Variants of a minibinder against a mechanosensitive ion channel family protein

The target is a mechanosensitive ion channel family protein from Enterobacterales.

Target sequence: MSHRRLKETIGVRYNDFGVVEPIVADIRAMLATHDGIDTTQTLIVNFNAFGPSSLDIMVYTFTKTTVWVTFHEIKQDVLLRIGRIVESHGAEIAFPTQTVYLAQPEEPPEAMRPAAAPPAAR

Starting binder sequence: MSAADRRRFEAIARLFRRGQEQGLRAGHSPDYYLFEDPALRREAISLMRELNRSGFSGDEILAYAVWVLRHQ

Co-folded model of the target and the binder:
Amino acid sequence: MSHRRLKETIGVRYNDFGVVEPIVADIRAMLATHDGIDTTQTLIVNFNAFGPSSLDIMVYTFTKTTVWVTFHEIKQDVLLRIGRIVESHGAEIAFPTQTVYLAQPEEPPEAMRPAAAPPAAR
Amino acid sequence: MSAADRRRFEAIARLFRRGQEQGLRAGHSPDYYLFEDPALRREAISLMRELNRSGFSGDEILAYAVWVLRHQ
């Protein structure tokens, strides 16, 4: 029986790191109960990389269908659900790379306070 | 920042060096930090949480960890 592989990289912003683990757990749970996903095959949802502008979550799973049109319908539904999961945690999917070197620190991290309010933007 | 936070930035930078090596072997750019070992991923996130509790944002943690990596 043939299956179609769904392999996606979902990036979230570095500022969303605090919710990466629950996002991964929710995506995994969603795929485990998704009617279009073959849960007897490999299902991987891992945060596995610190990218230049995103924290990268790998999604690797198989659809039940071998029909091209149906596969893309399932893929769209999965991606929309992932988007809603990310948003439900107050996070945002990171934009594909703008490697922005606008204000790389010239100073040691000690210039930043651990206070409730950071110093004015520099 | 505290001496503990300085040590945490040094620790994240060491993990980033290992991740950089892994990423290069997998064909990624030098600014991609790949973590195949789940224990190393958990350690990196744990350090980020501690630095975040000290008042550093995720973007600041990235920027400062990379600064430490480049200046060692």

Nothing here was measured: every structure and every outcome is a computed prediction.

Binder residue L34, in the binder's strand, rests against target N48. Is L34G an upgrade or a downgrade from the working design, the best so far and at present the starting sequence? A predicted downgrade. G34 only grazes target N48 and A49, the binder shifts, and its Y32 loses a hydrogen bond to target D56 and a contact with target G51. Glycine probably makes the strand too flexible to hold its neighbours in place.

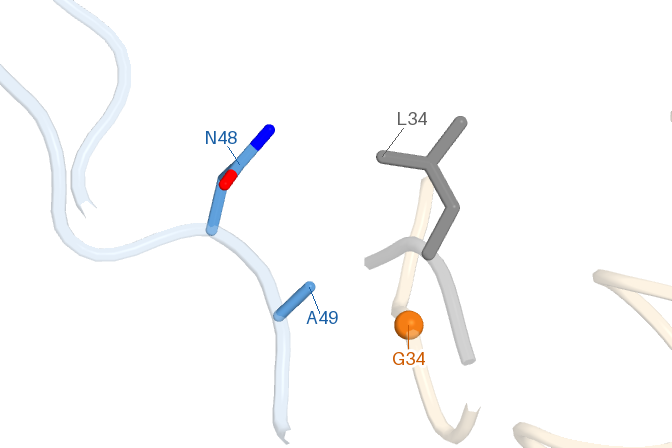
L34G beside target N48 and A49, with the old side chain in gray, the new residue in orange and target residues in blue. In every panel, a dashed line is a polar contact in that particular model; the discussion ignores those that don't recur across predictions.

Binder S54, in the second helix, has no consistent contact with the target. Would S54Y disrupt binding? No, predicted binding looks undisturbed. The tyrosine finds no steady partner either, although binder E60 loses touch with target M112. A larger side chain seems to offer little where it has nothing to rest on, and S54 stays.

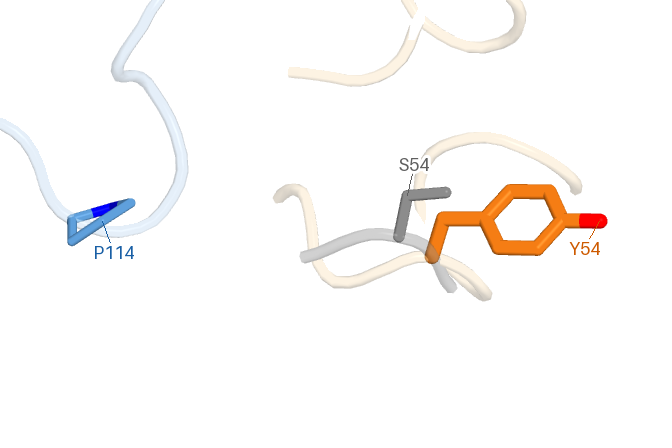
S54Y shown with target P114.

Binder F16, in the first helix, lies against target F50. Is there reason to worry that F16D might wreck binding? Yes, binding is predicted to worsen greatly. The binder can no longer be placed reliably on the target, so no new contacts can be described. Setting a small, charged carboxylate beside an aromatic ring probably both removes nonpolar packing and carries a cost for shedding water.

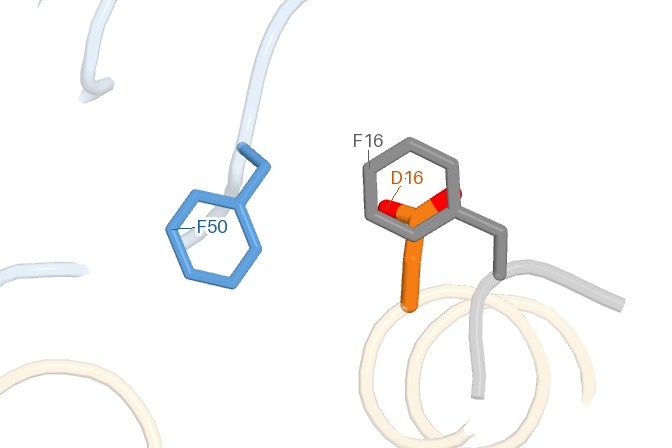
F16D shown with target F50.

Binder L34, still in place against target N48, next becomes proline. Does the L34P variant gain or lose affinity? Neither; predicted affinity is conserved, and leucine is retained. Like glycine, proline only brushes target N48 and A49, but binder Y32 keeps its hydrogen bond. Since both mutations give up the leucine's packing and only glycine suffers, backbone restraint probably matters more here than the side chain contact.

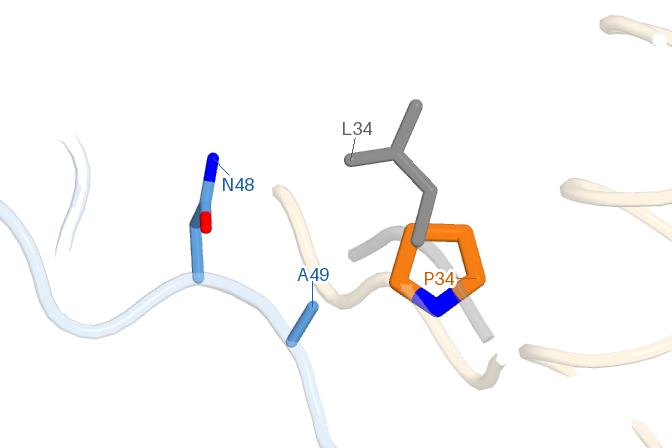
L34P beside target N48 and A49.

Binder E60, in the third helix, touches target M112. Does the E60L variant show enhanced affinity over the working design? No, the computed affinity is comparable. Leucine reaches target P109 as well as M112. Both lie in the proline-rich end of the target sequence, which may be too mobile to reward extra nonpolar contact. The mutation is not kept.

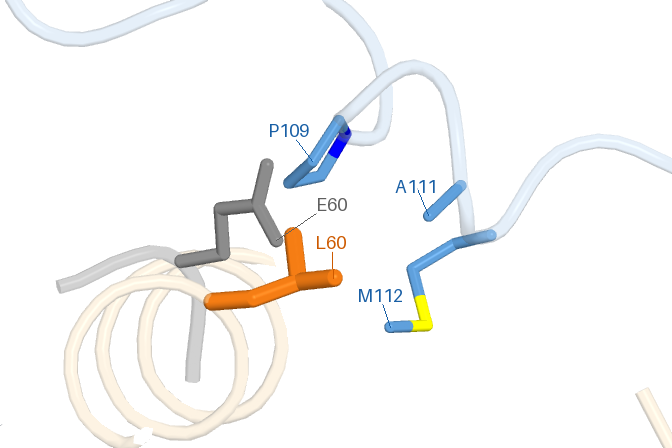
E60L with target P109, A111 and M112.

In which direction does F16V push binding, when it replaces the binder ring that meets target F50 with a short, branched side chain? Downward, in the prediction. Valine still touches target F50, and binder F35 gains a contact with target N48, while binder E60 loses target M112. The setback is smaller than with aspartate, suggesting that this position needs both nonpolar character and bulk.

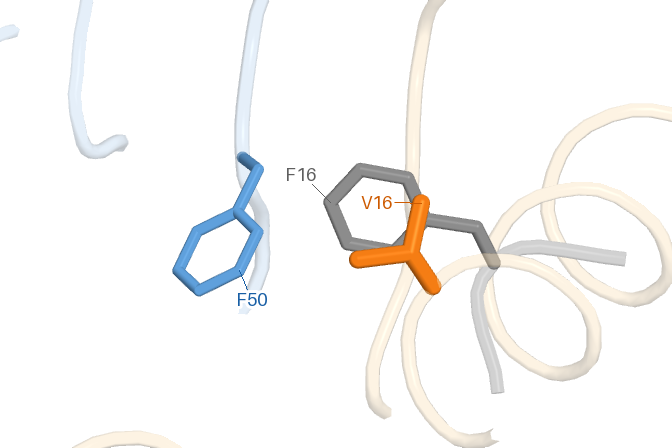
F16V shown with target F50.

Binder L62, in the third helix, sits against target Y14. Is the L62H variant an upgrade or a downgrade? A large predicted upgrade, and it becomes the working design. Histidine keeps the contact with target Y14 and also reaches target P52. The binder settles into a shifted position, with its F56 and E60 leaving target M112. A flat, partly polar ring may fit between these two target loop residues better than a branched aliphatic group does.

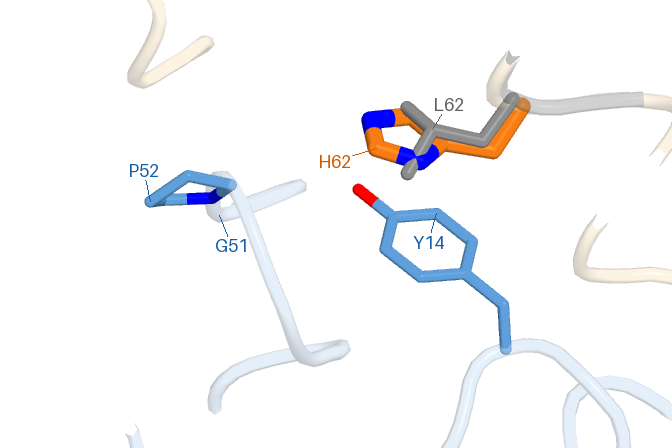
L62H with target Y14, G51 and P52, the earlier binder superimposed on the new pose.

Binder Y33, in the strand, leans on target F50 and shares a backbone hydrogen bond with it. Would Y33L disrupt binding? Yes, binding is expected to weaken, so tyrosine stays. Leucine preserves both interactions with target F50, but binder Y32 loses its hydrogen bond to target D56 and binder H62 parts from target P52. The aromatic ring may therefore help to position the surrounding interface.

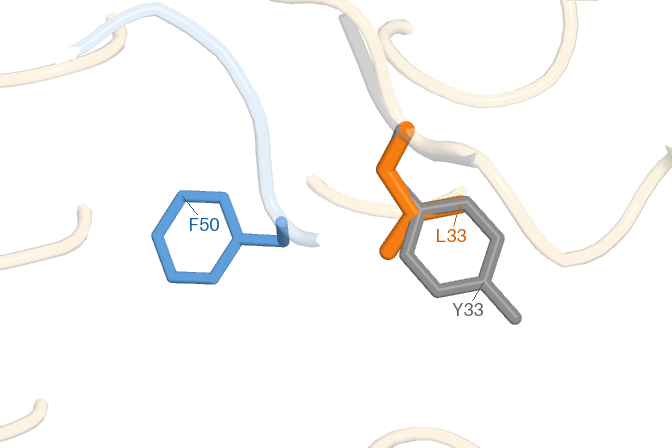
Y33L beside target F50.

Binder R70, in the third helix, hydrogen bonds to target Q104 in the starting design but has no stable partner in the working design. Should R70Y be a worry? No, it is predicted to leave binding alone. The binder shifts, and the tyrosine makes no lasting target contact. This position appears to contribute little to the interface, and the mutation is set aside.

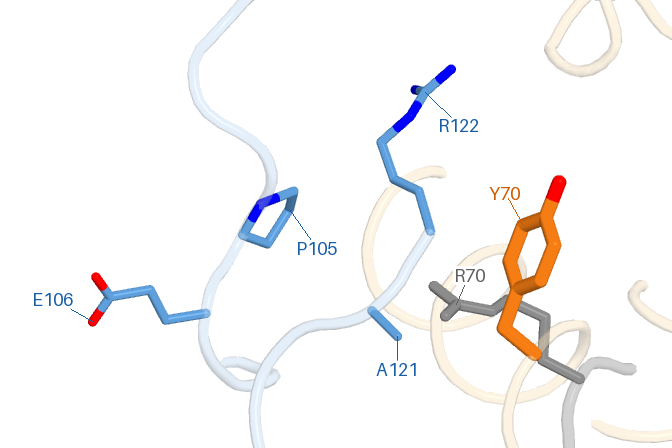
R70Y with target P105, E106, A121 and R122.

Binder H62 touches both Y14 and P52 of the target. Does H62S gain or lose affinity compared with the working design? It loses a great deal of predicted affinity. Serine holds on to target Y14 alone, and the binder moves. New contacts from binder Y64 to target P109 and from binder W67 to target E107 do not compensate. Serine is probably too short to span the site, so polarity alone cannot stand in for the ring.

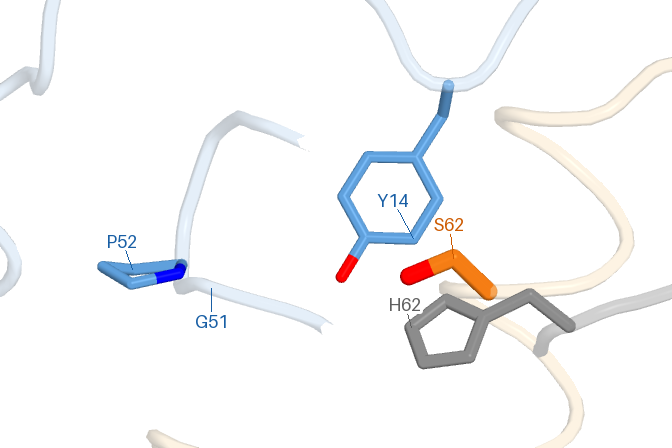
H62S with target Y14, G51 and P52.

Binder M48, in the second helix, presses against target F17. Does the M48H variant show enhanced affinity? No, modelled affinity is sharply diminished. Histidine touches target F17 and F50, but the binder shifts, separating its R41, N52 and H62 from target F47, F17 and P52, respectively. Flexible, nonpolar methionine probably adapts to this aromatic patch in a way that a rigid, polar ring cannot.

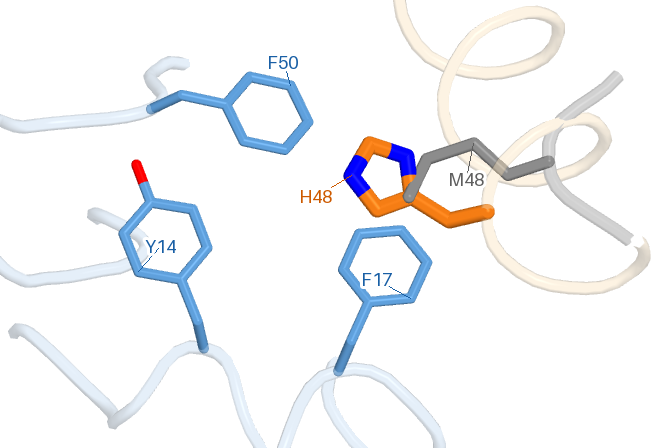
M48H with target Y14, F17 and F50.

Binder E60, near the start of the third helix, no longer has a regular target contact in the working design. In which direction does E60P push binding? Steeply downward, by prediction. Proline meets target F50 in a shifted complex. Binder G58 loses its backbone hydrogen bond to target N15 and binder R41 loses its hold on target F47, although binder S57 gains a hydrogen bond to target N15. Leucine was tolerated here earlier, so the likely cause is proline's constrained backbone, which lacks an amide hydrogen and may distort this turn.

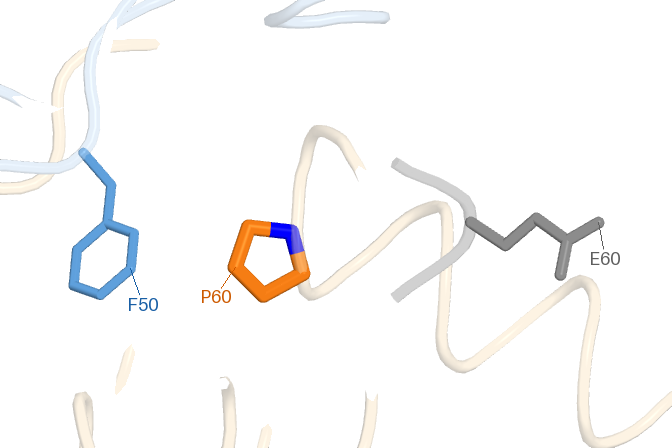
E60P with target F50, the earlier binder superimposed on the new pose.

H62W puts a larger ring at the binder position that spans target Y14 and P52. Is this variant an upgrade or a downgrade? A computed downgrade, so histidine remains. Tryptophan keeps both contacts and adds a hydrogen bond to target Y14, while binder W67 meets target E107. These contacts do not explain the loss, though the bulkier ring may simply fit less comfortably.

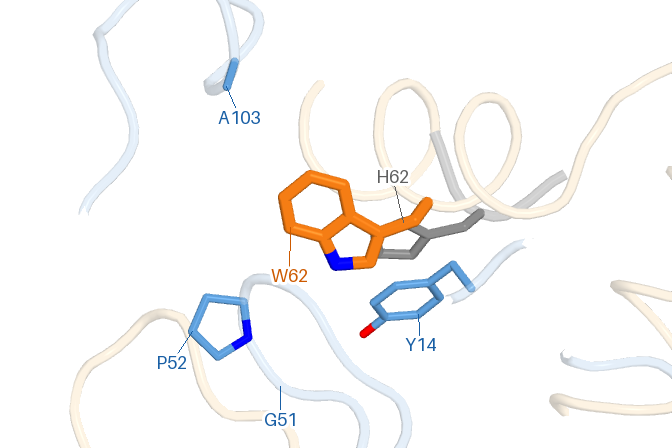
H62W with target Y14, G51, P52 and A103.

Binder I45, in the second helix, contacts target F47. Would I45L disrupt binding? No, it is predicted to enhance binding, and it joins L62H in the working design. Leucine touches target F17 and E21 as well as F47, and binder Y64 and W67 pick up target P108 and E107, respectively. Leucine is the same size as isoleucine but branches farther from the backbone, which probably lets it cover this patch more fully. It also tends to suit helices better.

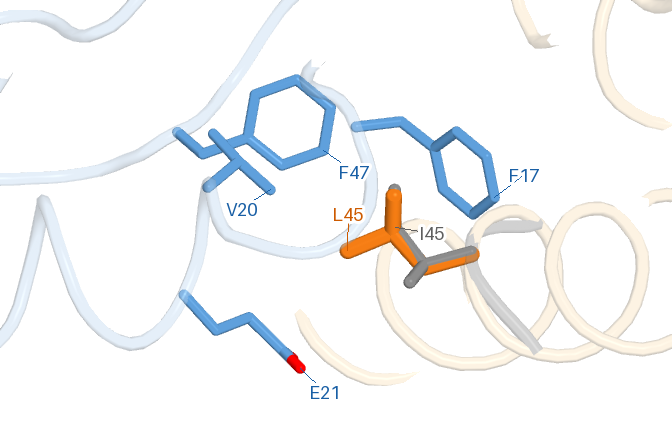
I45L with target F17, V20, E21 and F47, the earlier binder superimposed on the new pose.

Binder R41, also in the second helix, lies along target F47 and N48 and hydrogen bonds to the backbone of that phenylalanine. Is there cause to fear that R41V will wreck binding? No, the prediction is for stronger binding, and the mutation is carried forward. Valine retains only the packing against target F47, while binder Y32 now also nestles against target D56. A compact nonpolar group may suit the ring better than a long, charged chain that must be immobilised to make its hydrogen bond.

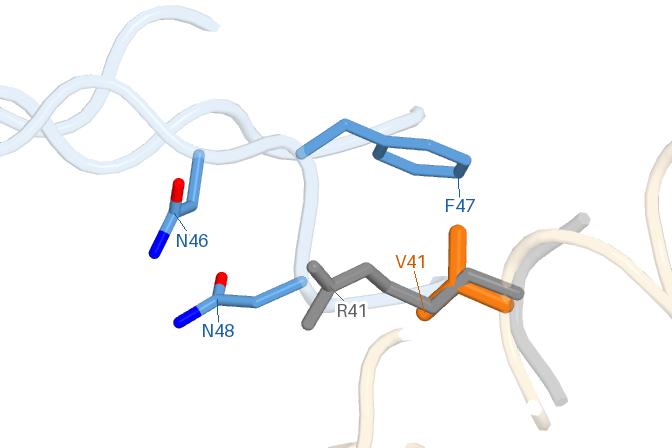
R41V with target N46, F47 and N48.

Binder S57, in the loop before the third helix, only skims target N15. Does the S57M variant gain or lose affinity? Neither; modelled affinity holds steady, and serine is kept. Methionine makes fuller contact with target N15, but a nonpolar chain against a polar amide probably earns little.

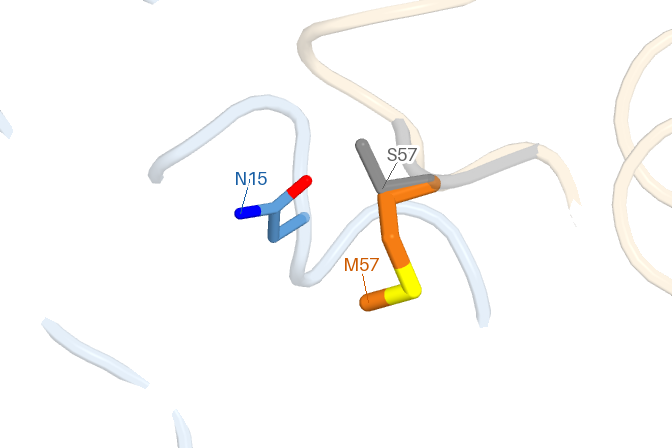
S57M with target N15, the earlier binder superimposed on the new pose.

Binder D59, at the start of the third helix, rests on target N15 and hydrogen bonds to it through both backbone and side chain. Does D59E show enhanced affinity over the working design? No, the two are predicted to be comparable, and aspartate stays. Glutamate keeps the packing and the backbone bond but drops the side chain bond, which suggests that this last interaction is dispensable.

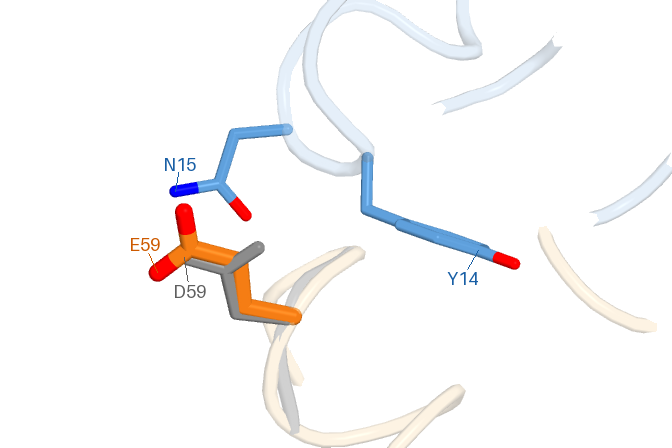
D59E with target Y14 and N15, the earlier binder superimposed on the new pose.

In which direction does S57T push binding, by adding a methyl group to the binder serine that grazes target N15? Nowhere; predicted binding stays put, and the working design is unchanged. Threonine makes the same glancing contact, and binder W67 gains one with target P109. Together with the methionine variant, this points to a tolerant loop position.

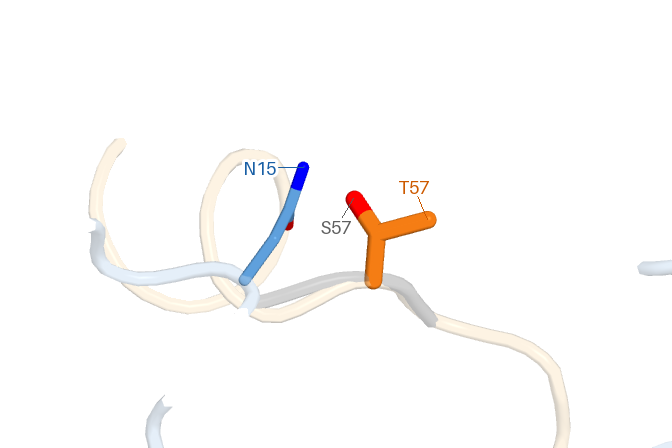
S57T with target N15, the earlier binder superimposed on the new pose.

Binder D31, in the loop leading into the strand, sits against target P52. Is D31S an upgrade or a downgrade? Neither; it is a predicted sideways move and is not adopted. Serine touches target P52 too. Proline offers no charge for aspartate to pair with, which may be why losing the carboxylate matters so little.

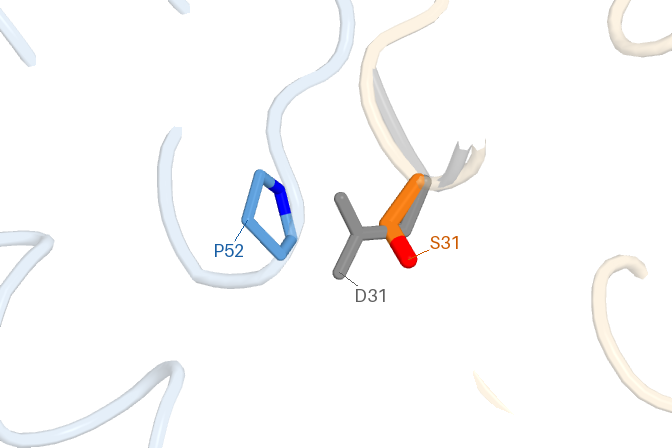
D31S beside target P52, the earlier binder superimposed on the new pose.

The best design overall carries R41V, I45L and L62H. It is predicted to bind far better than the starting design, and its interface is modelled with confidence.

Final binder sequence: MSAADRRRFEAIARLFRRGQEQGLRAGHSPDYYLFEDPALVREALSLMRELNRSGFSGDEIHAYAVWVLRHQ

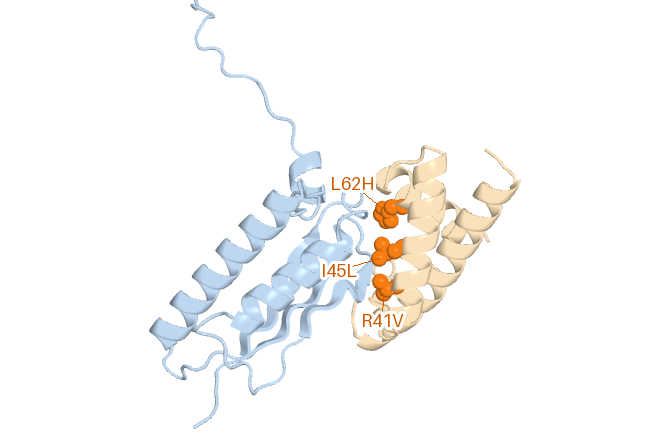
The whole final complex, with the target in pale blue, the binder in pale orange and the side chains that differ from the start as orange spheres.

The predictions favor a binder that pairs a strand with the target and covers the target's aromatic residues F17, F47 and F50. Binder Y33 and F35 make backbone hydrogen bonds to target F50 and N48, respectively, while binder Y32 hydrogen bonds to target D56. Binder F16, Y33, F35, A44 and M48 gather around target F50, and at binder positions 16 and 33 the aromatic rings fare better than the smaller replacements tried.

Along the second helix, the predictions favor nonpolar side chains of suitable shape: valine at 41, leucine at 45 and methionine at 48. Binder R49 and N52 also touch target F17, with the arginine forming a salt bridge to target E21, though no variant tests either. In the third helix, binder position 62 does best with histidine, a modest ring that reaches target Y14 and P52, and the backbones of binder G58 and D59 hold target N15.

The changes to avoid in the binder, as modelled, are glycine at 34, proline at 60, a small or especially an acidic residue at 16, leucine at 33, histidine at 48, and a much smaller or larger side chain at 62. The substitutions tried at binder positions 31, 54, 57, 59 and 70 make little predicted difference, and extra contacts with the target's proline-rich end bring no dependable gain.